Fitting a nanobody to the active-site loops of thioredoxin

The site on this bacterial thioredoxin posed a problem of mixed chemistry. Its loops and helix turns presented aromatic rings, prolines and alanines alongside an aspartate, a histidine and exposed backbone, so a binder had to cover nonpolar surface without stranding polar groups away from water. All structures and binding effects described here were computed, and none was measured in a laboratory.

The target sequence: MAGPNTLEFTDENFEAEVEGAGVPVLVDFWAEWCGPCQMLGPVIDELATDFNDRARVGKLDFDAAPQTAARFGVHSIPTVILFHEGKEVDRIVGLRPKADYQKRLEALLASA

The starting nanobody: EVQLLESGGGLVQPGGSLRLSCAASGRTFSNYLVGWFRQAPGKGREFVATIRMKSGYTYYGDSVKGRFTISRDNSKNTAYLQMNSLRAEDTAVYYCAASEGAAANFGEEESYKYWGQGTQVTVSS

This is the structural model for those sequences.
């Protein structure tokens, strides 16, 4: 369940919402059956709130968006992928502290 | 509890094809990650392919990509491995593996809780 500022990315909206974005995008690839993914969820919600209006932060359900997961070669979850100007620029495999995601988003915003 | 039953192994000439099946009993596969590993003589187990039964997501090992296709039929509670363009190096015991609560990496044998007994595939000229 996504927080109020957390976007939901799907096979249907990924091109428009992530690849077409004018700001950096953070995508959390997750699944309900994945325990560490459940632990990361609240962290992603916090980041979505922290970076509201500066970056898009959202979640992609691995079971609901299999085409996008395959397209980016996601074969481990949780995986967070960072996008800038429609292209993957970084990825973080596994559960990491909030600061690791925060630093990467801040770096992208600084280089824009 | 899940029990896995493999079938479809056998002897085949190079360039030939075989189709392996993995049927589950006791529970439905719908929430499972189901994969195939193989073990050649004198080697450790090698990841072959995996499929997310619910969504149809697939992931292949580099050595079989383009030649093997994993698929499923949820109505039959079964996953399939279609093996084409077989080579001598594909000779191995093929194991079906499954997990409903997969760890972080789909290509690692540690991510799979349930294992079949194995079926022999022999590719011989």
């Amino acid at each position: 369940m996504a927080g109020p500022n957390t976007l939901e990315f799907t096979d249907e909206n990924f091109e428009a919402e992530v690849e077409g974005a004018g700001v950096p995008v953070l995508v959390d690839f997750w699944a309900e059956w994945c325990g560490p993914c459940q632990m990361l969820g609240p962290v992603i919600d916090e980041l979505a709130t922290d970076f509201n209006d500066r970056a898009r932060v959202g979640k992609l359900d691995f079971d609901a968006a299999p085409q996008t997961a395959a397209r980016f070669g996601v074969h481990s979850i949780p995986t967070v992928i960072l996008f800038h100007e429609g292209k993957e620029v970084d990825r973080i495999v596994g559960l990491r502290p909030k600061a690791d995601y925060q630093k990467r988003l801040e770096a992208l915003l600084a280089s824009a | 509890e899940v029990q896995l039953l493999e079938s479809g192994g056998g002897l085949v000439q190079p360039g030939g094809s075989l189709r392996l099946s993995c049927a589950a009993s006791g529970r439905t596969f719908s929430n499972y990650l189901v994969g195939w590993f193989r073990q050649a003589p004198g080697k450790g187990r090698e990841f072959v392919a995996t499929i997310r039964m619910k969504s149809g997501y697939t992931y292949y090992g580099d050595s079989v990509k383009g030649r093997f296709t994993i698929s499923r039929d949820n109505s039959k509670n079964t996953a399939y491995l279609q093996m084409n363009s077989l080579r001598a190096e594909d000779t191995a015991v093929y194991y079906c593996a499954a997990s409903e609560g997969a760890a972080a990496n789909f290509g690692e044998e540690e991510s799979y809780k349930y294992w079949g007994q194995g079926t022999q595939v022999t590719v011989s000229s």

Numbering is sequential along each chain and follows no antibody scheme. In the starting model, the binder's CDR2 loop met the target through Arg52, Lys54, Ser55, Tyr57 and Tyr59, and CDR3 did so through Ala104 and Phe106. Each variant was made from the best design so far, the template, and compared with it.

According to the prediction, mutating Phe106 to Met made the binder worse at holding the target. The CDR3 phenylalanine had lain among target Trp33, Phe62, His75, Ser76 and Ile77, with a main-chain hydrogen bond to His75. The variant could not be placed reliably, but a flexible thioether was probably a poor substitute for a flat ring among these aromatic neighbours.

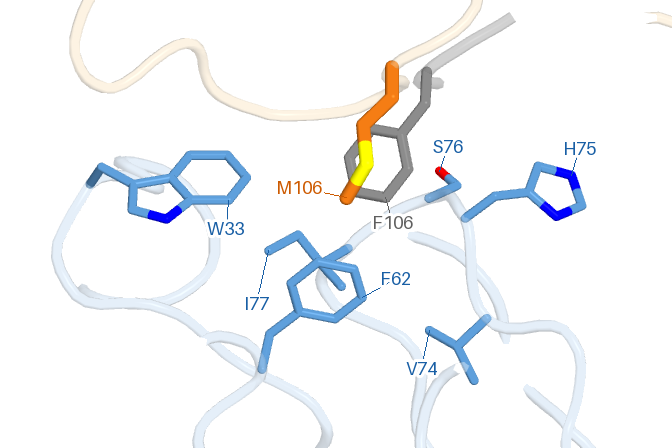
Phe106 to Met, with the old side chain gray, the new one orange, and target residues including Trp33, Phe62 and His75 blue. Each close-up shows one of several predicted models, with close polar atoms joined by dashes; the description keeps to bonds found in a majority of the models.

Phe106 to Tyr likely gave a far poorer binder than the template. Its binding geometry was uncertain, although it kept the ring and added only a hydroxyl. The space by target Trp33 and Phe62 may have offered that group neither room nor a partner.

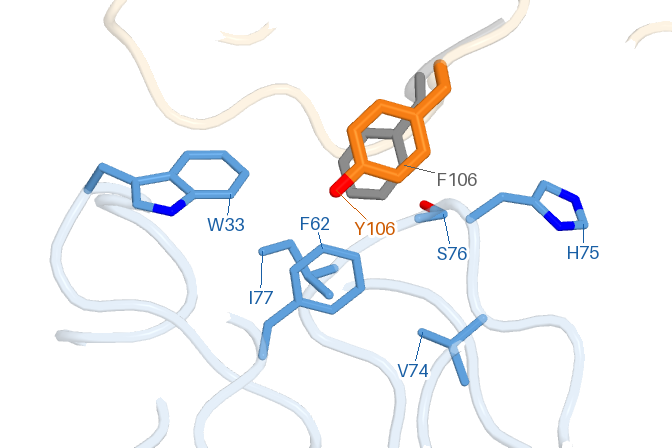
Phe106 to Tyr, overlaid on the template's pose near target Trp33, Phe62 and His75.

For Tyr59 to Arg, in CDR2, the call was that predicted binding went sharply down. The tyrosine had rested against target His75, and no dependable complex emerged with arginine. A long, mobile cation presumably could not reproduce the fit of the phenol against the histidine.

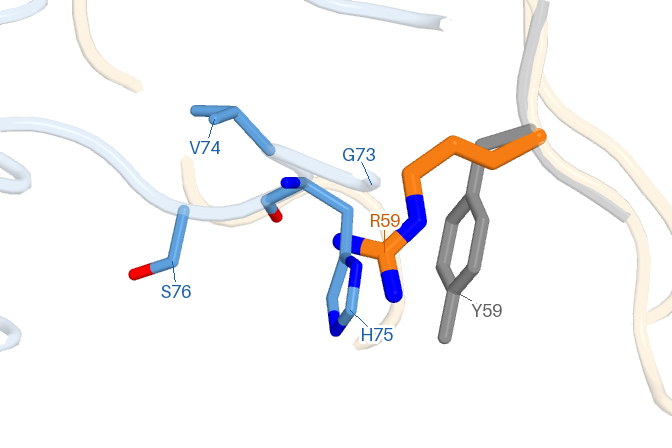
Tyr59 to Arg, overlaid on the template's pose beside target Gly73 through Ser76.

The binder with Tyr59 to Ser was predicted to underperform the template by a wide margin. Its position on the target was also unresolved. Serine retained a hydroxyl but was probably too short to reach target His75 as the ring had.

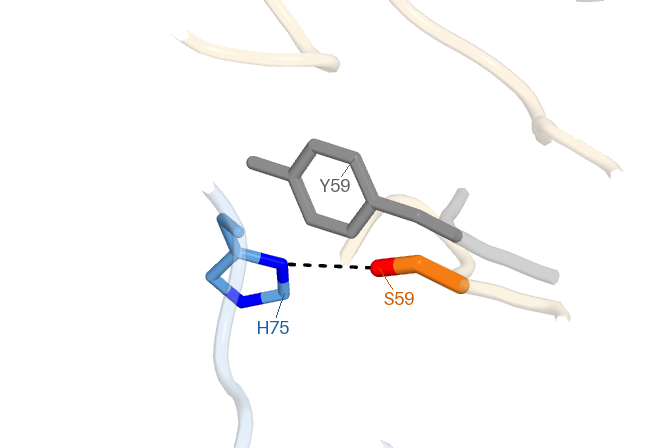
Tyr59 to Ser beside target His75.

By the prediction, Asn105 to Asp made the binder better at holding the target. The CDR3 asparagine had only grazed target His75 and Ser76, whereas aspartate lay against His75 and hydrogen-bonded to it. The carboxylate, a stronger acceptor of nearly the same shape, seemed to outweigh the loss of a main-chain hydrogen bond between binder Ala104 and target Ile77. This variant became the template.

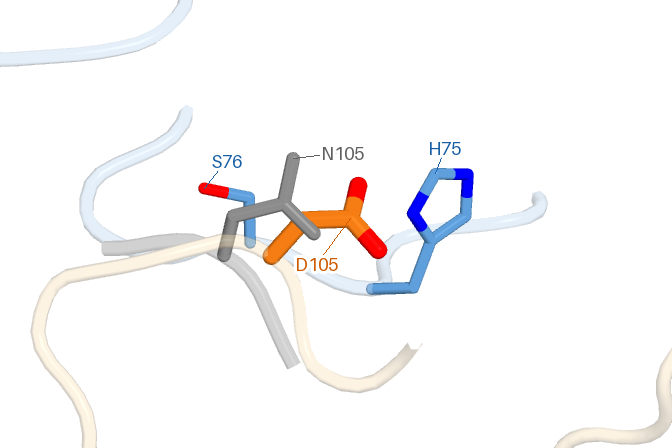
Asn105 to Asp with target His75 and Ser76.

Tyr59 to His likely produced a much poorer binder than the new template. The histidine still rested on target His75, but the hydrogen bond from binder Asp105 to that residue disappeared. This suggested that positions 59 and 105 were coupled through their shared partner, and that merely having a ring at 59 was insufficient.

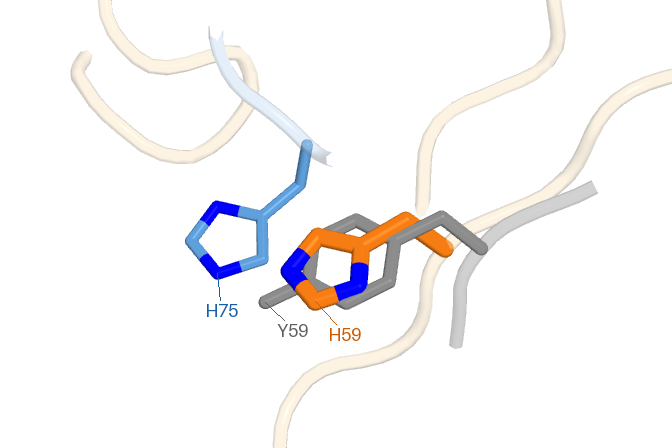
Tyr59 to His next to target His75.

With Tyr57 to Asp, computed binding fell steeply. This CDR2 tyrosine had covered target Phe62, Pro66, Ala69 and Ala70 while hydrogen-bonding to the backbone of Val74. No trustworthy arrangement was found for the variant, but aspartate would be expected to fall short of that backbone and bring charge to a nonpolar patch.

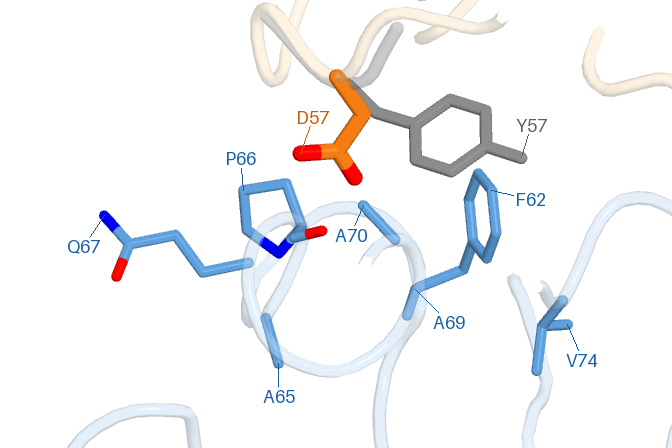
Tyr57 to Asp, superposed on the template's pose near target Phe62, Pro66, Ala69, Ala70 and Val74.

The binder carrying Tyr57 to Arg was expected to trail the template badly. It could not be docked with any certainty. Arginine had length and hydrogen-bond donors, but its charge was probably costly to bury against target Pro66 and the nearby alanines.

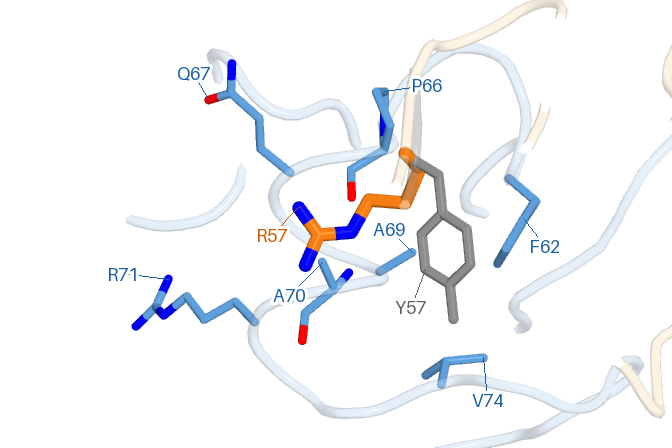
Tyr57 to Arg, superposed on the template's pose near target Phe62, Pro66, Ala70 and Arg71.

Phe106 to Tyr, now in the Asp105 background, made the binder far worse at holding the target in the prediction. The template's phenylalanine contacted target Trp33, Phe62, His75 and Ser76, and tyrosine again left the complex ill defined. The new hydrogen bond next door apparently did not make the hydroxyl acceptable.

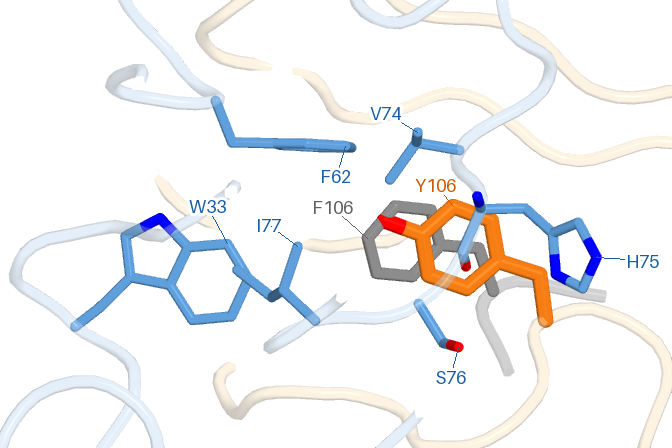
Phe106 to Tyr among target Trp33, Phe62, His75 and Ser76.

Phe106 to Thr likely yielded a far weaker binder than the template. There was no reliable geometry to inspect, but a small, polar, branched side chain would have left much of the space between target Trp33 and Phe62 unfilled.

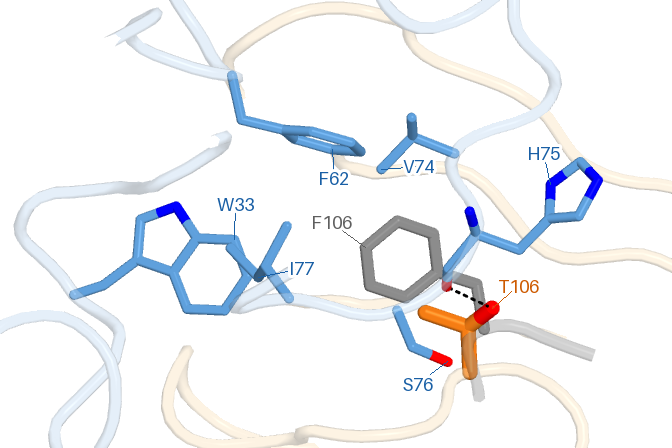
Phe106 to Thr with target Trp33, Phe62 and Val74 through Ile77.

The call for Tyr59 to Leu was that modelled binding went down. Leucine kept the contact with target His75, and no other interaction was lost, so the contacts did not explain the decline. An aliphatic surface may simply have matched the imidazole less well than tyrosine did.

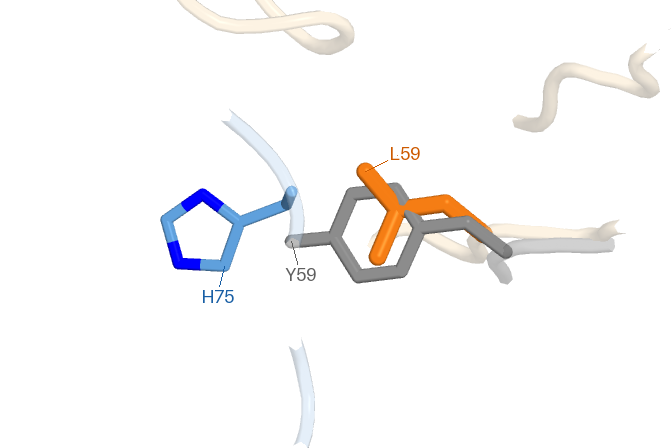
Tyr59 to Leu alongside target His75.

The binder with Glu100 to Gln roughly matched the template in predicted binding. Both side chains at this CDR3 position only brushed target Trp33, so the charge seemed to matter little at the edge of the interface. The template kept Glu100.

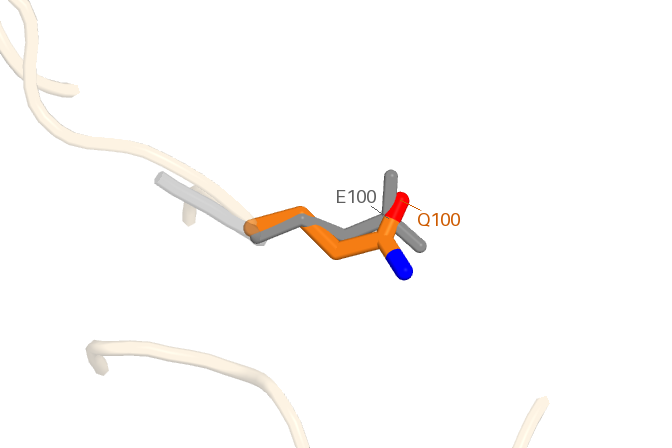
Glu100 to Gln, with no target residue near enough to be drawn.

According to the calculation, Asp105 to Leu left the binder much less able to hold the target. The leucine side chain could not form the hydrogen bond that aspartate had made with target His75. Losing that polar pairing was a plausible cause, though the variant's placement was too doubtful to confirm it.

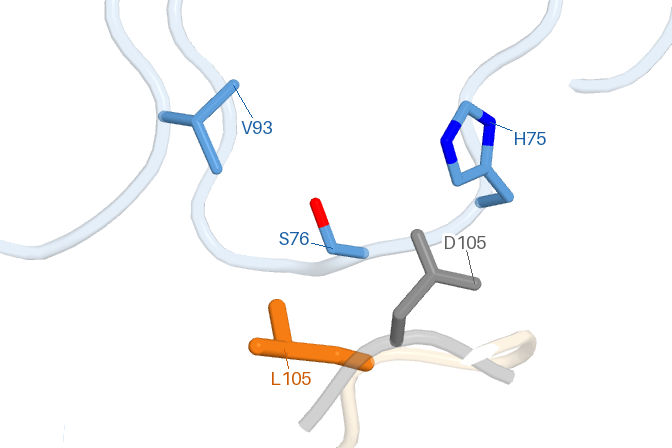
Asp105 to Leu near target His75, Ser76 and Val93.

Gly101 to Pro likely gave a far better binder than the template. Glycine had scarcely reached target Trp33, while proline sat against it. Elsewhere, binder Tyr59 gained a hydrogen bond to target His75 and binder Ala103 met target Pro36, although binder Arg52 lost its contact with Trp33. Proline rings pair well with indoles, and the restricted backbone may also have steadied CDR3 in a useful shape. This variant, carrying both Pro101 and Asp105, became the template.

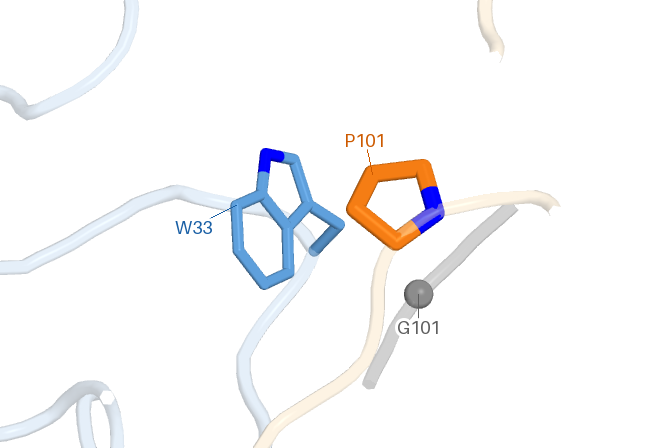
Gly101 to Pro beside target Trp33.

For Pro101 to Val, predicted binding dropped a long way. Valine made only glancing contact with target Trp33. Binder Tyr59 lost its hydrogen bond to target His75, and binder Ala103 left target Pro36. Renewed contacts from binder Arg52, Asp105 and Phe106 to target Trp33, His75 and Ser76, respectively, did not compensate. The reversal suggested that proline's ring geometry mattered more than added nonpolar bulk.

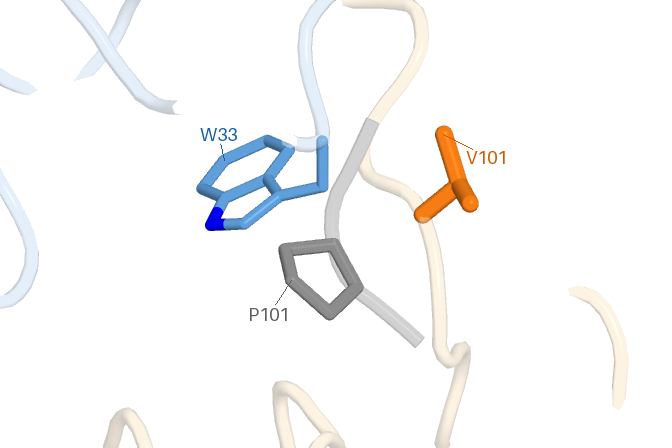
Pro101 to Val next to target Trp33.

The binder with Arg52 to Phe was computed to fall far short of the template. The CDR2 arginine had formed a salt bridge with target Asp63, which phenylalanine hardly reached, and binder Ser55 also lost its contact with that aspartate. A neutral ring presumably left the carboxylate without a suitable partner.

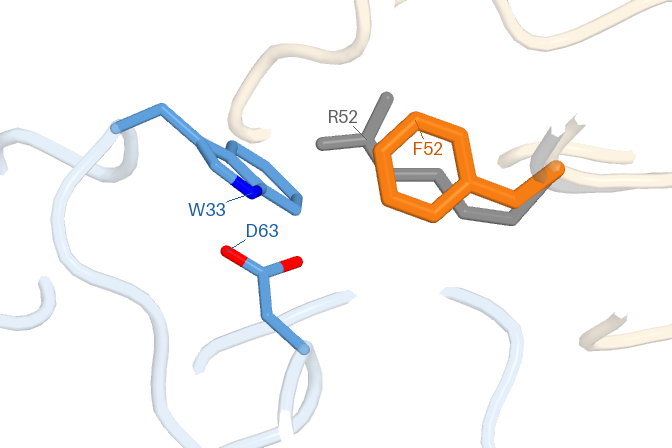
Arg52 to Phe with target Trp33 and Asp63.

In the prediction, Tyr57 to Glu greatly weakened the binder's hold on the target. No credible binding mode replaced the tyrosine's fit over target Phe62, Pro66, Ala69 and Ala70. Glutamate reached further than aspartate, but probably shared its problems: charge on a nonpolar surface and no donor for the backbone of target Val74.

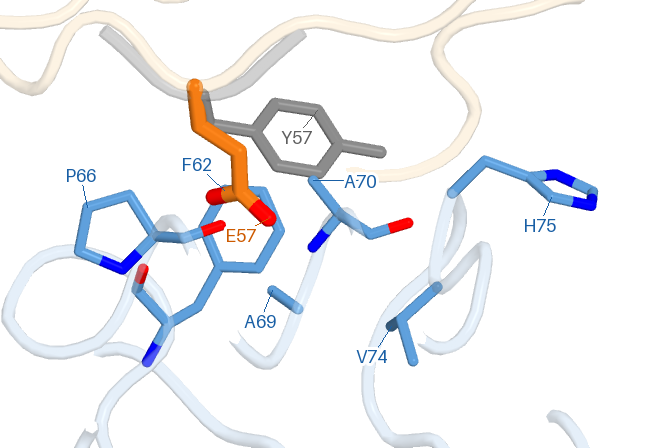
Tyr57 to Glu, overlaid on the template's pose near target Phe62, Pro66, Ala69, Ala70 and Val74.

Asp105 to Tyr likely made for a much poorer binder than the template. Aspartate had hydrogen-bonded to target His75 and leaned on Ser76. Tyrosine lay against His75 without that bond, and the hydrogen bond from binder Tyr59 to the same histidine went too. Ring contact apparently could not replace the polar network.

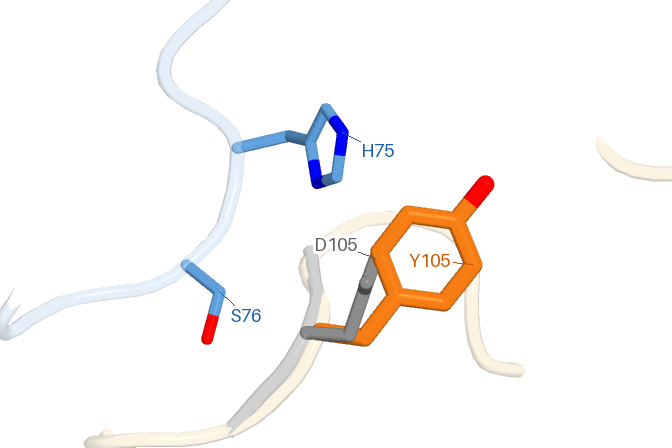
Asp105 to Tyr beside target His75 and Ser76.

The call for Phe106 to Ile was a large fall in expected binding. The phenylalanine had nestled against target Trp33, Phe62 and His75, and the isoleucine variant could not be positioned with confidence. As with methionine, hydrophobicity alone seemed inadequate without the flat ring.

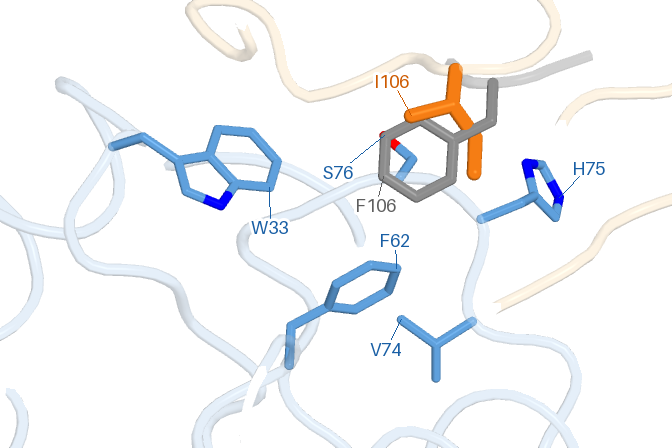
Phe106 to Ile among target Trp33, Phe62 and His75.

The best design overall carried Asn105 to Asp and Gly101 to Pro. It was predicted to bind far better than the starting nanobody, and its interface was modelled with confidence.

Its sequence: EVQLLESGGGLVQPGGSLRLSCAASGRTFSNYLVGWFRQAPGKGREFVATIRMKSGYTYYGDSVKGRFTISRDNSKNTAYLQMNSLRAEDTAVYYCAASEPAAADFGEEESYKYWGQGTQVTVSS

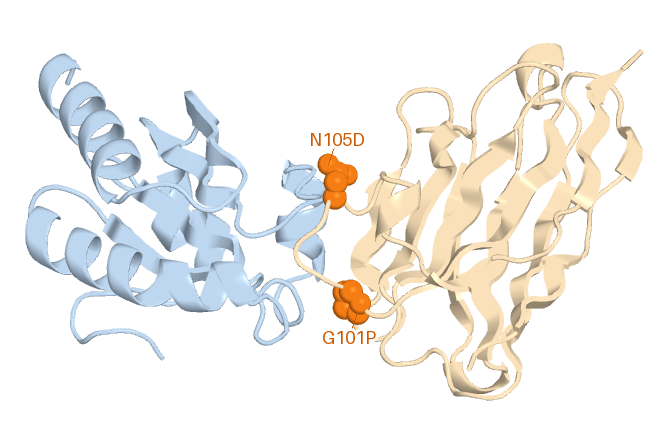
The whole final complex, with the target pale blue, the binder pale orange, and the mutated side chains Pro101 and Asp105 as orange spheres.

Taken together, the predictions favored aromatic anchors on the nonpolar parts of the site. Binder position 106 needed a plain phenyl ring against target Trp33, Phe62 and His75, and position 57 did best with a tyrosine that covered the patch around target Pro66 and reached the Val74 backbone. Proline at binder 101 added contact with Trp33 and perhaps shaped the loop. Binder Ser55 and Ala103 also made contact, but were never varied.

On the polar parts, the models favored specific partners: binder Arg52 for the charge of target Asp63, and binder Tyr59 together with the small acceptor Asp105 for target His75. They argued against charge of either sign at binder position 57, a hydroxyl or a nonaromatic side chain at 106, and bulky hydrophobic residues at 52 or 105. They also disfavored glycine or valine at 101 and every replacement tried for Tyr59, even those that still touched the histidine.